An arginine stands on a helix of bacterioferritin, with another arginine beside it and a run of acidic residues just beyond. This iron-storage protein, here from Planctomycetota, is the target, and the binder is a nanobody. All structures and binding outcomes below come from computer prediction, and none has been measured.

Target sequence: MDKEKIIEILNKVRVEELTAIMQYLQHHYRAKGINSPGVSEIFKKISITEMKHAYIVAERITALGGMPTTKIDKINVPEKLEDMIKENYEVEKVAIEDFKKCIKEVSEDITTRRMLEDILADEEEHLDELGKLLED

Starting nanobody: QVQLVESGGGLVQSGDSLRLSCTASGRISSFIYVGWYRQAPGKRRELVADINYLDNTGYADSVKGRFTISRDNTKDTVYLQMNSLKPEDTAVYYCNAYSHSEKQYYWGKGTQVTVSS

Here is the predicted structure of the unmutated complex.
Amino acid sequence: MDKEKIIEILNKVRVEELTAIMQYLQHHYRAKGINSPGVSEIFKKISITEMKHAYIVAERITALGGMPTTKIDKINVPEKLEDMIKENYEVEKVAIEDFKKCIKEVSEDITTRRMLEDILADEEEHLDELGKLLED
Amino acid sequence: QVQLVESGGGLVQSGDSLRLSCTASGRISSFIYVGWYRQAPGKRRELVADINYLDNTGYADSVKGRFTISRDNTKDTVYLQMNSLKPEDTAVYYCNAYSHSEKQYYWGKGTQVTVSS
Repeated sequence: MDKEKIIEILNKVRVEELTAIMQYLQHHYRAKGINSPGVSEIFKKISITEMKHAYIVAERITALGGMPTTKIDKINVPEKLEDMIKENYEVEKVAIEDFKKCIKEVSEDITTRRMLEDILADEEEHLDELGKLLED
Repeated sequence: QVQLVESGGGLVQSGDSLRLSCTASGRISSFIYVGWYRQAPGKRRELVADINYLDNTGYADSVKGRFTISRDNTKDTVYLQMNSLKPEDTAVYYCNAYSHSEKQYYWGKGTQVTVSS
């Protein structure tokens, strides 16, 4: 697999990570209600993990001779705390499937594959945390 | 503490096959990836092959088409089938695994493979 294709895949991942940072931070700032202190702290903690992901991905892009993107997609900031949790749960589900696809596409670059696998494990933990918040 | 134990090494002739086994003392499926490295005298340790928990595999160019990695979760074992062995494959072969939950690498003690011409 040539480096240009791997860089393209990693920049798509980087857009997702940067978008997640901004969305989780905004939800952290906007979280209100009696349950918000604990949930708000979860959003902040996840945003920090996504920052580490964006950093690691950018280092790999640079090592391959590429330029890490600074682009983000549109974020969604619902009014209600429960709707923020549902939104992020769905975002994590999509991200997990995107990571699995990316991992298959870069499998010949073992360094890149292993980096993405470690990030994917974090995303699966985020989905589990958010899922527990949605249970009664 | 997880332990990784390699077996199946030995002395063989060029063109022969060997199968290495790496058995974990815990659940092999709990690792993000499990793989094989090798180190010949005077050389750096190099990745030979690995398999992740999604069953994606990776191989070094020097072994593609000759070596096959597989996993049996019921036996907590990863295998390396080595066909068409060459003298250049002579090395100590190490099993390696990575646990995301522990943020830790595990290494076996290695098994010697010697391929005579």

Residues are numbered sequentially along each chain, without an antibody numbering scheme. Mutations are always in the binder. Each mutant is built from and compared with the working design, the best one so far, which begins as the starting nanobody.

## Histidine at 50

What does D50H do in CDR2? The predicted effect is strongly negative. The binder's D50 forms salt bridges with the target's R113 and R114, and the mutant cannot be placed on the target with confidence. Histidine is bulkier and mostly neutral, so it probably cannot stand in for a carboxylate between arginines.

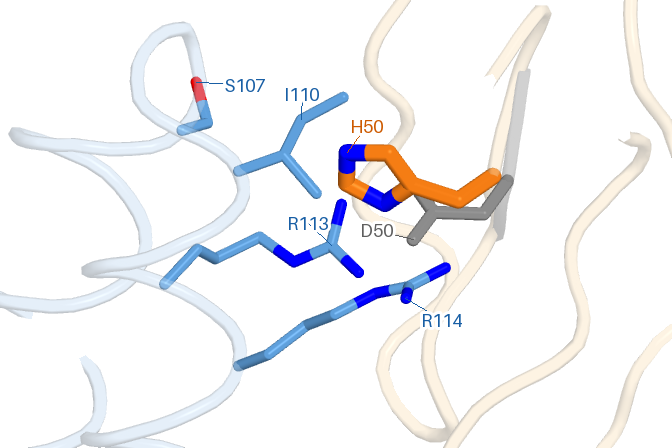
D50H, laid onto the working design's pose near the target's I110, R113 and R114, with the old side chain gray, the new one orange and target residues blue. Only one of the repeated predictions is pictured each time, with dashes for its possible hydrogen bonds; some don't hold up in repeat predictions, and the text doesn't count them.

## Isoleucine at 53

How does Y53I, also in CDR2, fare? It brings a large predicted loss. The tyrosine hydrogen-bonds to the target's E124, and no reliable pose emerges without it. Isoleucine is shorter and has no hydroxyl, which suggests that this position needs reach and a polar tip.

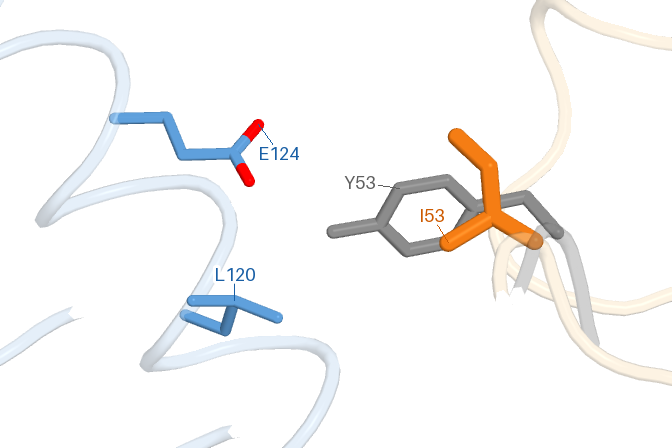
Y53I beside the target's L120 and E124.

## Positions 33 and 59

What follows from Y33A/Y59F, spanning CDR1 and CDR2? The pair is predicted to weaken binding. The binder's Y33 rests against the target's R114, while its Y59 only grazes the target's I110. Removing a whole ring at 33 seems more consequential than removing a hydroxyl at 59, but the mutant's pose is uncertain and the two effects cannot be separated.

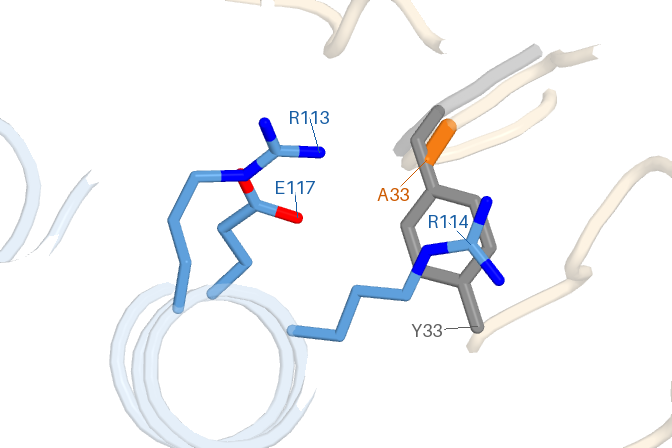
Y33A with the target's R113, R114 and E117.

## Positions 52 and 58

Is N52E/G58T in CDR2 expected to help or hurt? It is expected to hurt badly. The binder's N52 lies against the target's E117 and hydrogen-bonds to it, whereas G58 just brushes the target's I110 and R113. A glutamate at 52 could repel E117, though with no dependable pose and two mutations together, neither can be singled out.

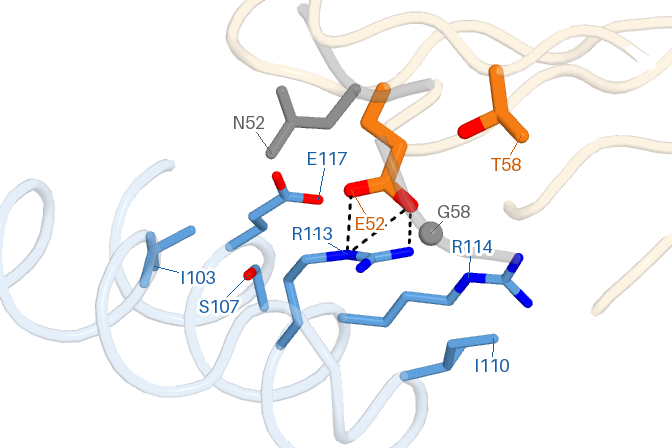
N52E/G58T among the target's I110, R113, R114 and E117.

## Glutamate at 50

What about D50E, which keeps the charge? It is predicted to be very damaging. The model no longer settles on a complex in which to look for the salt bridges to the target's R113 and R114. Glutamate is just one methylene longer than aspartate, so the placement of the carboxylate appears to matter as well as its charge.

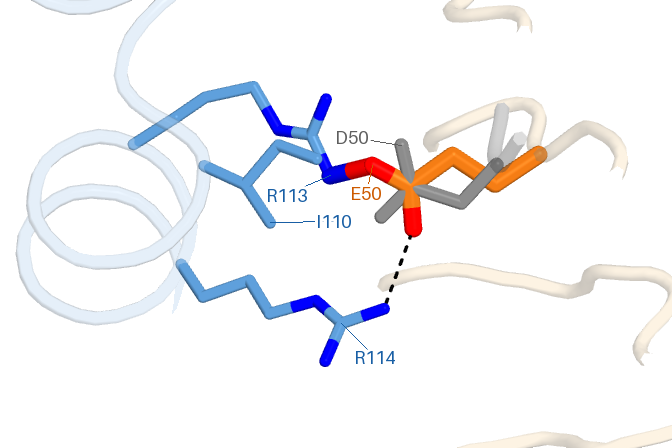
D50E next to the target's I110, R113 and R114.

## Positions 33 and 98

How does Y33L/Y98F, in CDR1 and CDR3, compare? The predicted effect is heavily negative. Leucine replaces the ring that lies on the target's R114. Phenylalanine keeps a ring at 98 but lacks the hydroxyl with which tyrosine hydrogen-bonds to the target's D118. Either change could matter, and the mutant offers no trustworthy pose to tell them apart.

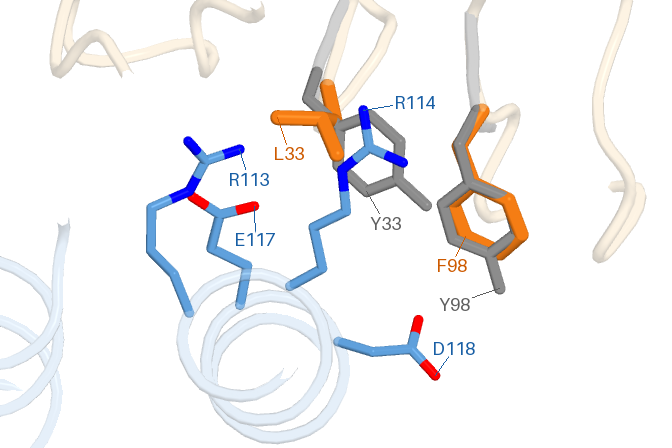
Y33L/Y98F, laid onto the working design's pose by the target's R114, E117 and D118.

## Lysine at 56

What happens with N56K in CDR2? Binding is predicted to weaken sharply. The binder's N56 makes only glancing contact with the target's I103, K104 and R113, yet the mutant's placement becomes unreliable. A likely reason is that lysine brings a positive charge into an already positive neighborhood.

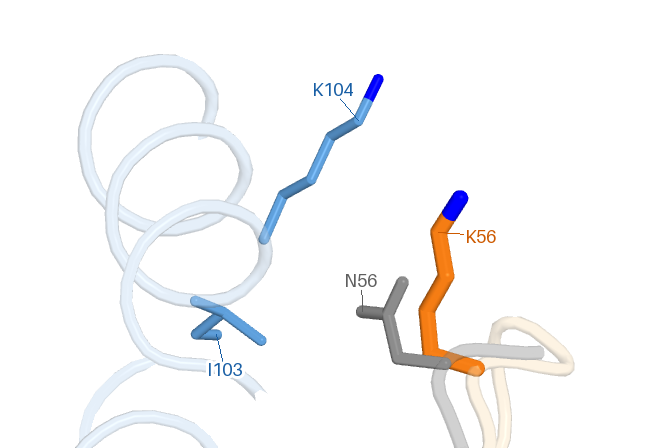
N56K near the target's I103 and K104.

## Tyrosine at 100

What is the effect of H100Y in CDR3? The result is a large predicted loss. The binder's H100 hydrogen-bonds to the target's D118, D122 and E125 and nestles against A121 on the same helix. The mutant has no well-defined pose. Tyrosine is longer and lacks the ring nitrogens, so it probably cannot reproduce that network.

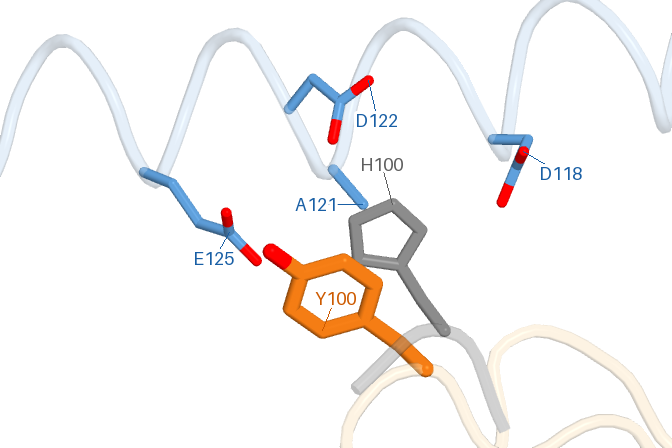
H100Y, laid onto the working design's pose at the target's D118, A121, D122 and E125.

## Isoleucine at 50

How does the hydrophobic D50I perform? It is expected to hurt severely. Isoleucine cannot form salt bridges with the target's R113 and R114, and again no convincing complex appears. Together with histidine and glutamate, this points to a need for a side chain that is both short and acidic.

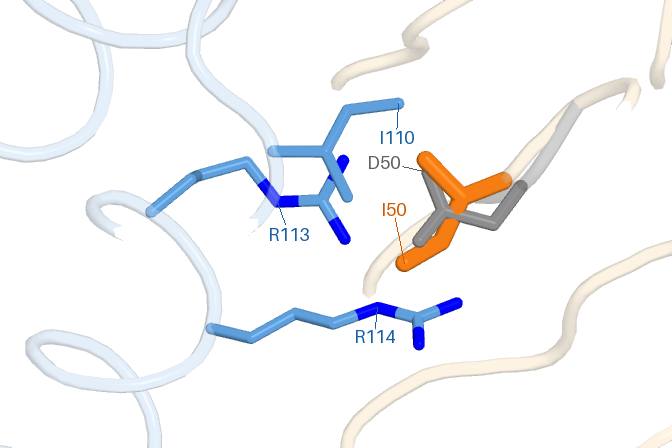
D50I, laid onto the working design's pose by the target's I110, R113 and R114.

## Leucine at 33

What does Y33L do alone? The predicted effect is strongly negative, and the pose is uncertain. A flat ring can lie along an arginine such as the target's R114, and branched leucine is probably a poor substitute. Since this mutation suffices for a large predicted loss, the earlier Y33L/Y98F mutant says little about position 98.

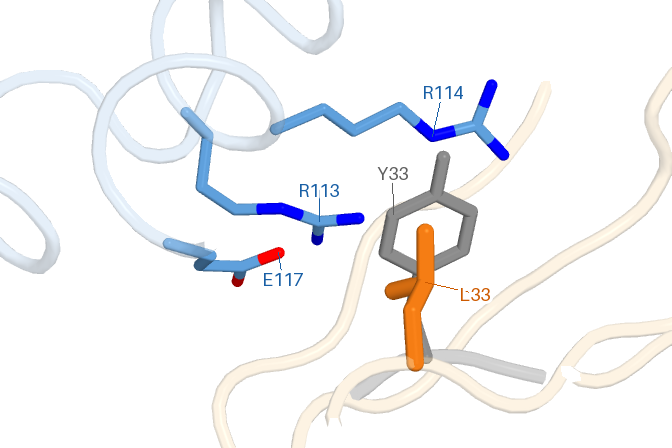
Y33L facing the target's R113, R114 and E117.

## Tryptophan at 58

What comes of G58W in CDR2? It gives a large predicted gain. Glycine hardly reaches the target's I110 and R113. Tryptophan lies against the target's I110 and E108 and hydrogen-bonds to the backbone of E108, in a loop. The binder's D50 now also contacts I110. The indole seems to fill unused space, supplying both a broad nonpolar face and a hydrogen-bond donor. G58W enters the working design.

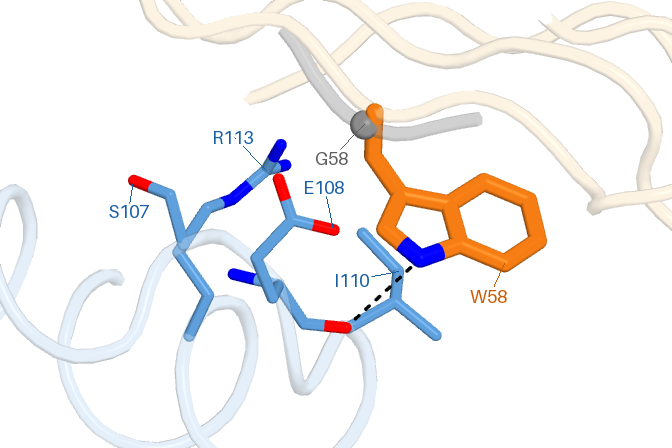
G58W with the target's S107, E108, I110 and R113.

## Positions 33 and 50

With W58 in place, how does Y33L/D50L fare? It is predicted to be highly damaging. The mutant gives up the ring against the target's R114 and the carboxylate paired with R113 and R114, and its position is left unresolved. The share of each mutation is unknown, but W58 does not compensate for the pair.

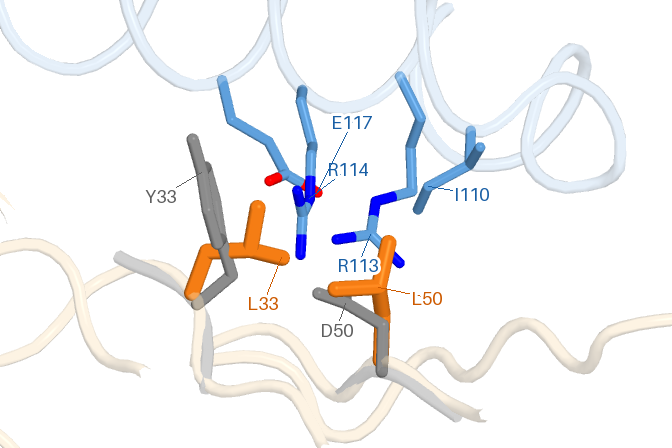
Y33L/D50L, laid onto the working design's pose near the target's I110, R113, R114 and E117.

## Asparagine at 100

What does H100N do? It is predicted to weaken binding. Like histidine, asparagine hydrogen-bonds to the target's D118 and D122 and touches A121, and it adds a bond to the D118 backbone. However, it loses the bond to the target's E125 and the close packing against D118 and D122. The binder's I32 regains contact with the target's A121, and its K103 a salt bridge to D122, without offsetting the loss. Histidine may simply fit this acidic patch better than either the smaller asparagine or the larger tyrosine.

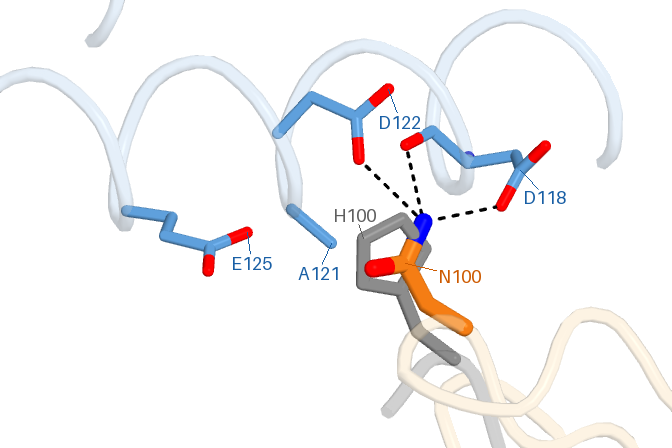
H100N among the target's D118, A121, D122 and E125.

## Positions 32 and 56

How does I32L/N56V, in CDR1 and CDR2, compare? The predicted effect is positive. The binder's I32 leans on the target's E117, while L32 lies against D118 and A121 instead. V56 keeps the light contacts with the target's I103, K104 and R113 and also grazes S107, without adding the charge that lysine does. The binder's Y98 stops packing against the target's D118. A better nonpolar fit is plausible, but neither mutation can be credited alone. Both join W58 in the working design.

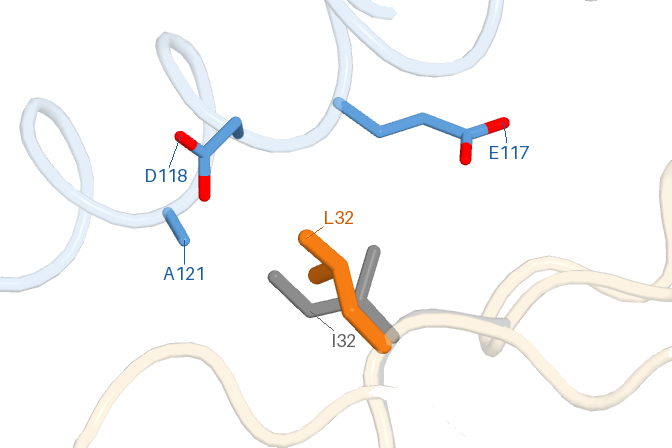
I32L beside the target's E117, D118 and A121.

## Lysine at 33

Is Y33K expected to help or hurt? It is expected to hurt greatly. Lysine keeps tyrosine's contact with the target's R114 and adds salt bridges to E117 and D118, but it puts a positive charge close to R114. The binder's H100 also loses its hydrogen bond and packing with the target's D118. These costs may outweigh the new salt bridges, though the contacts alone do not settle it.

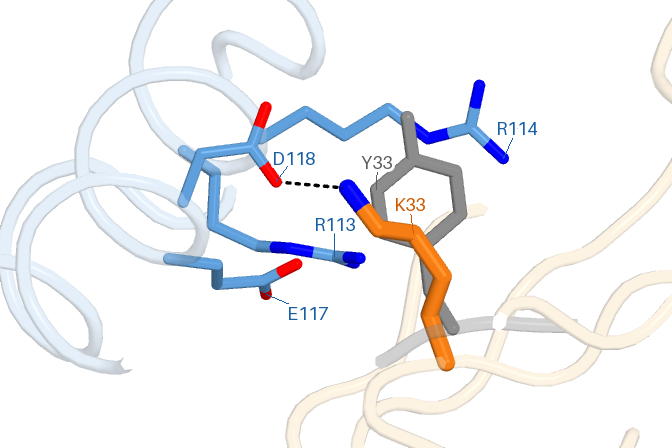
Y33K with the target's R113, R114, E117 and D118.

## Arginine at 33

And what does Y33R do? It is predicted to strengthen binding. Arginine makes the same salt bridges to the target's E117 and D118 as lysine, sits similarly close to R114, and likewise costs the binder's H100 its hold on D118. Those contacts therefore cannot explain the opposite outcomes. One possibility is that the flat guanidinium group, with its spread-out charge, lies against R114 much as tyrosine's ring does, which lysine, leucine and alanine cannot do. In addition, the binder's L54 now contacts the target's I103, and the backbone of V56 hydrogen-bonds to the target's R113. Y33R is kept.

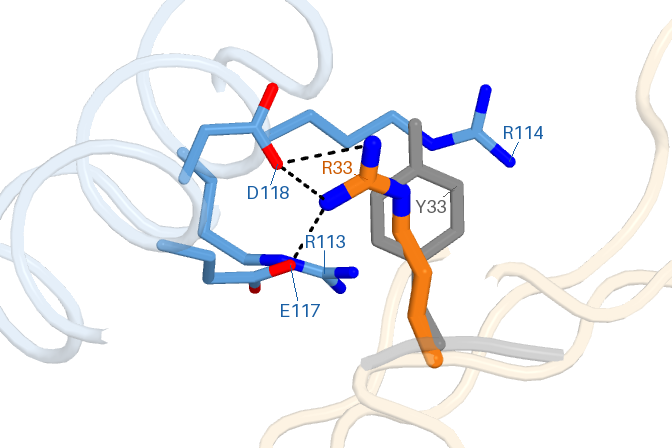
Y33R with the target's R113, R114, E117 and D118.

## What the target wants

The best design overall carries I32L/Y33R/N56V/G58W. It shows a large predicted gain over the starting nanobody, and its interface is modelled with confidence.

Final nanobody: QVQLVESGGGLVQSGDSLRLSCTASGRISSFLRVGWYRQAPGKRRELVADINYLDVTWYADSVKGRFTISRDNTKDTVYLQMNSLKPEDTAVYYCNAYSHSEKQYYWGKGTQVTVSS

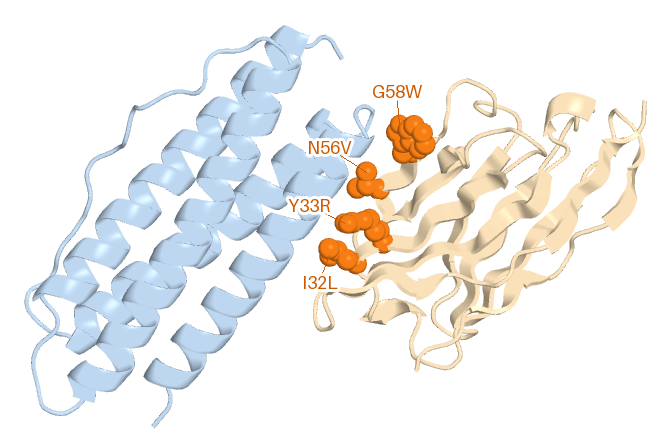
The whole final complex, with the target pale blue, the binder pale orange and the side chains that differ from the start as orange spheres.

At the target's R113 and R114, the predictions favor a short acid, the binder's D50, over every replacement tried, even glutamate. Binder position 33 appears to need a flat group against R114: tyrosine serves, and arginine does better while also pairing with the target's E117 and D118. The framework's Y37, never varied, hydrogen-bonds to R114 as well.

Along the acidic stretch, the predictions favor keeping the binder's hydrogen-bonding side chains: Y53 for the target's E124, H100 for D122 and E125, and, less certainly, N52 for E117. At the other end of the site, they favor tryptophan at 58 against the target's E108 and I110. The binder's L32, on the target's A121, and V56, against S107 and R113, are supported only as a pair.

The predictions argue against altering the length or charge of D50, placing leucine or lysine at 33, adding a lysine at 56, and replacing Y53 with isoleucine or H100 with tyrosine or asparagine. Throughout, they favor complementary charge when the side chain carrying it also has a suitable length and shape.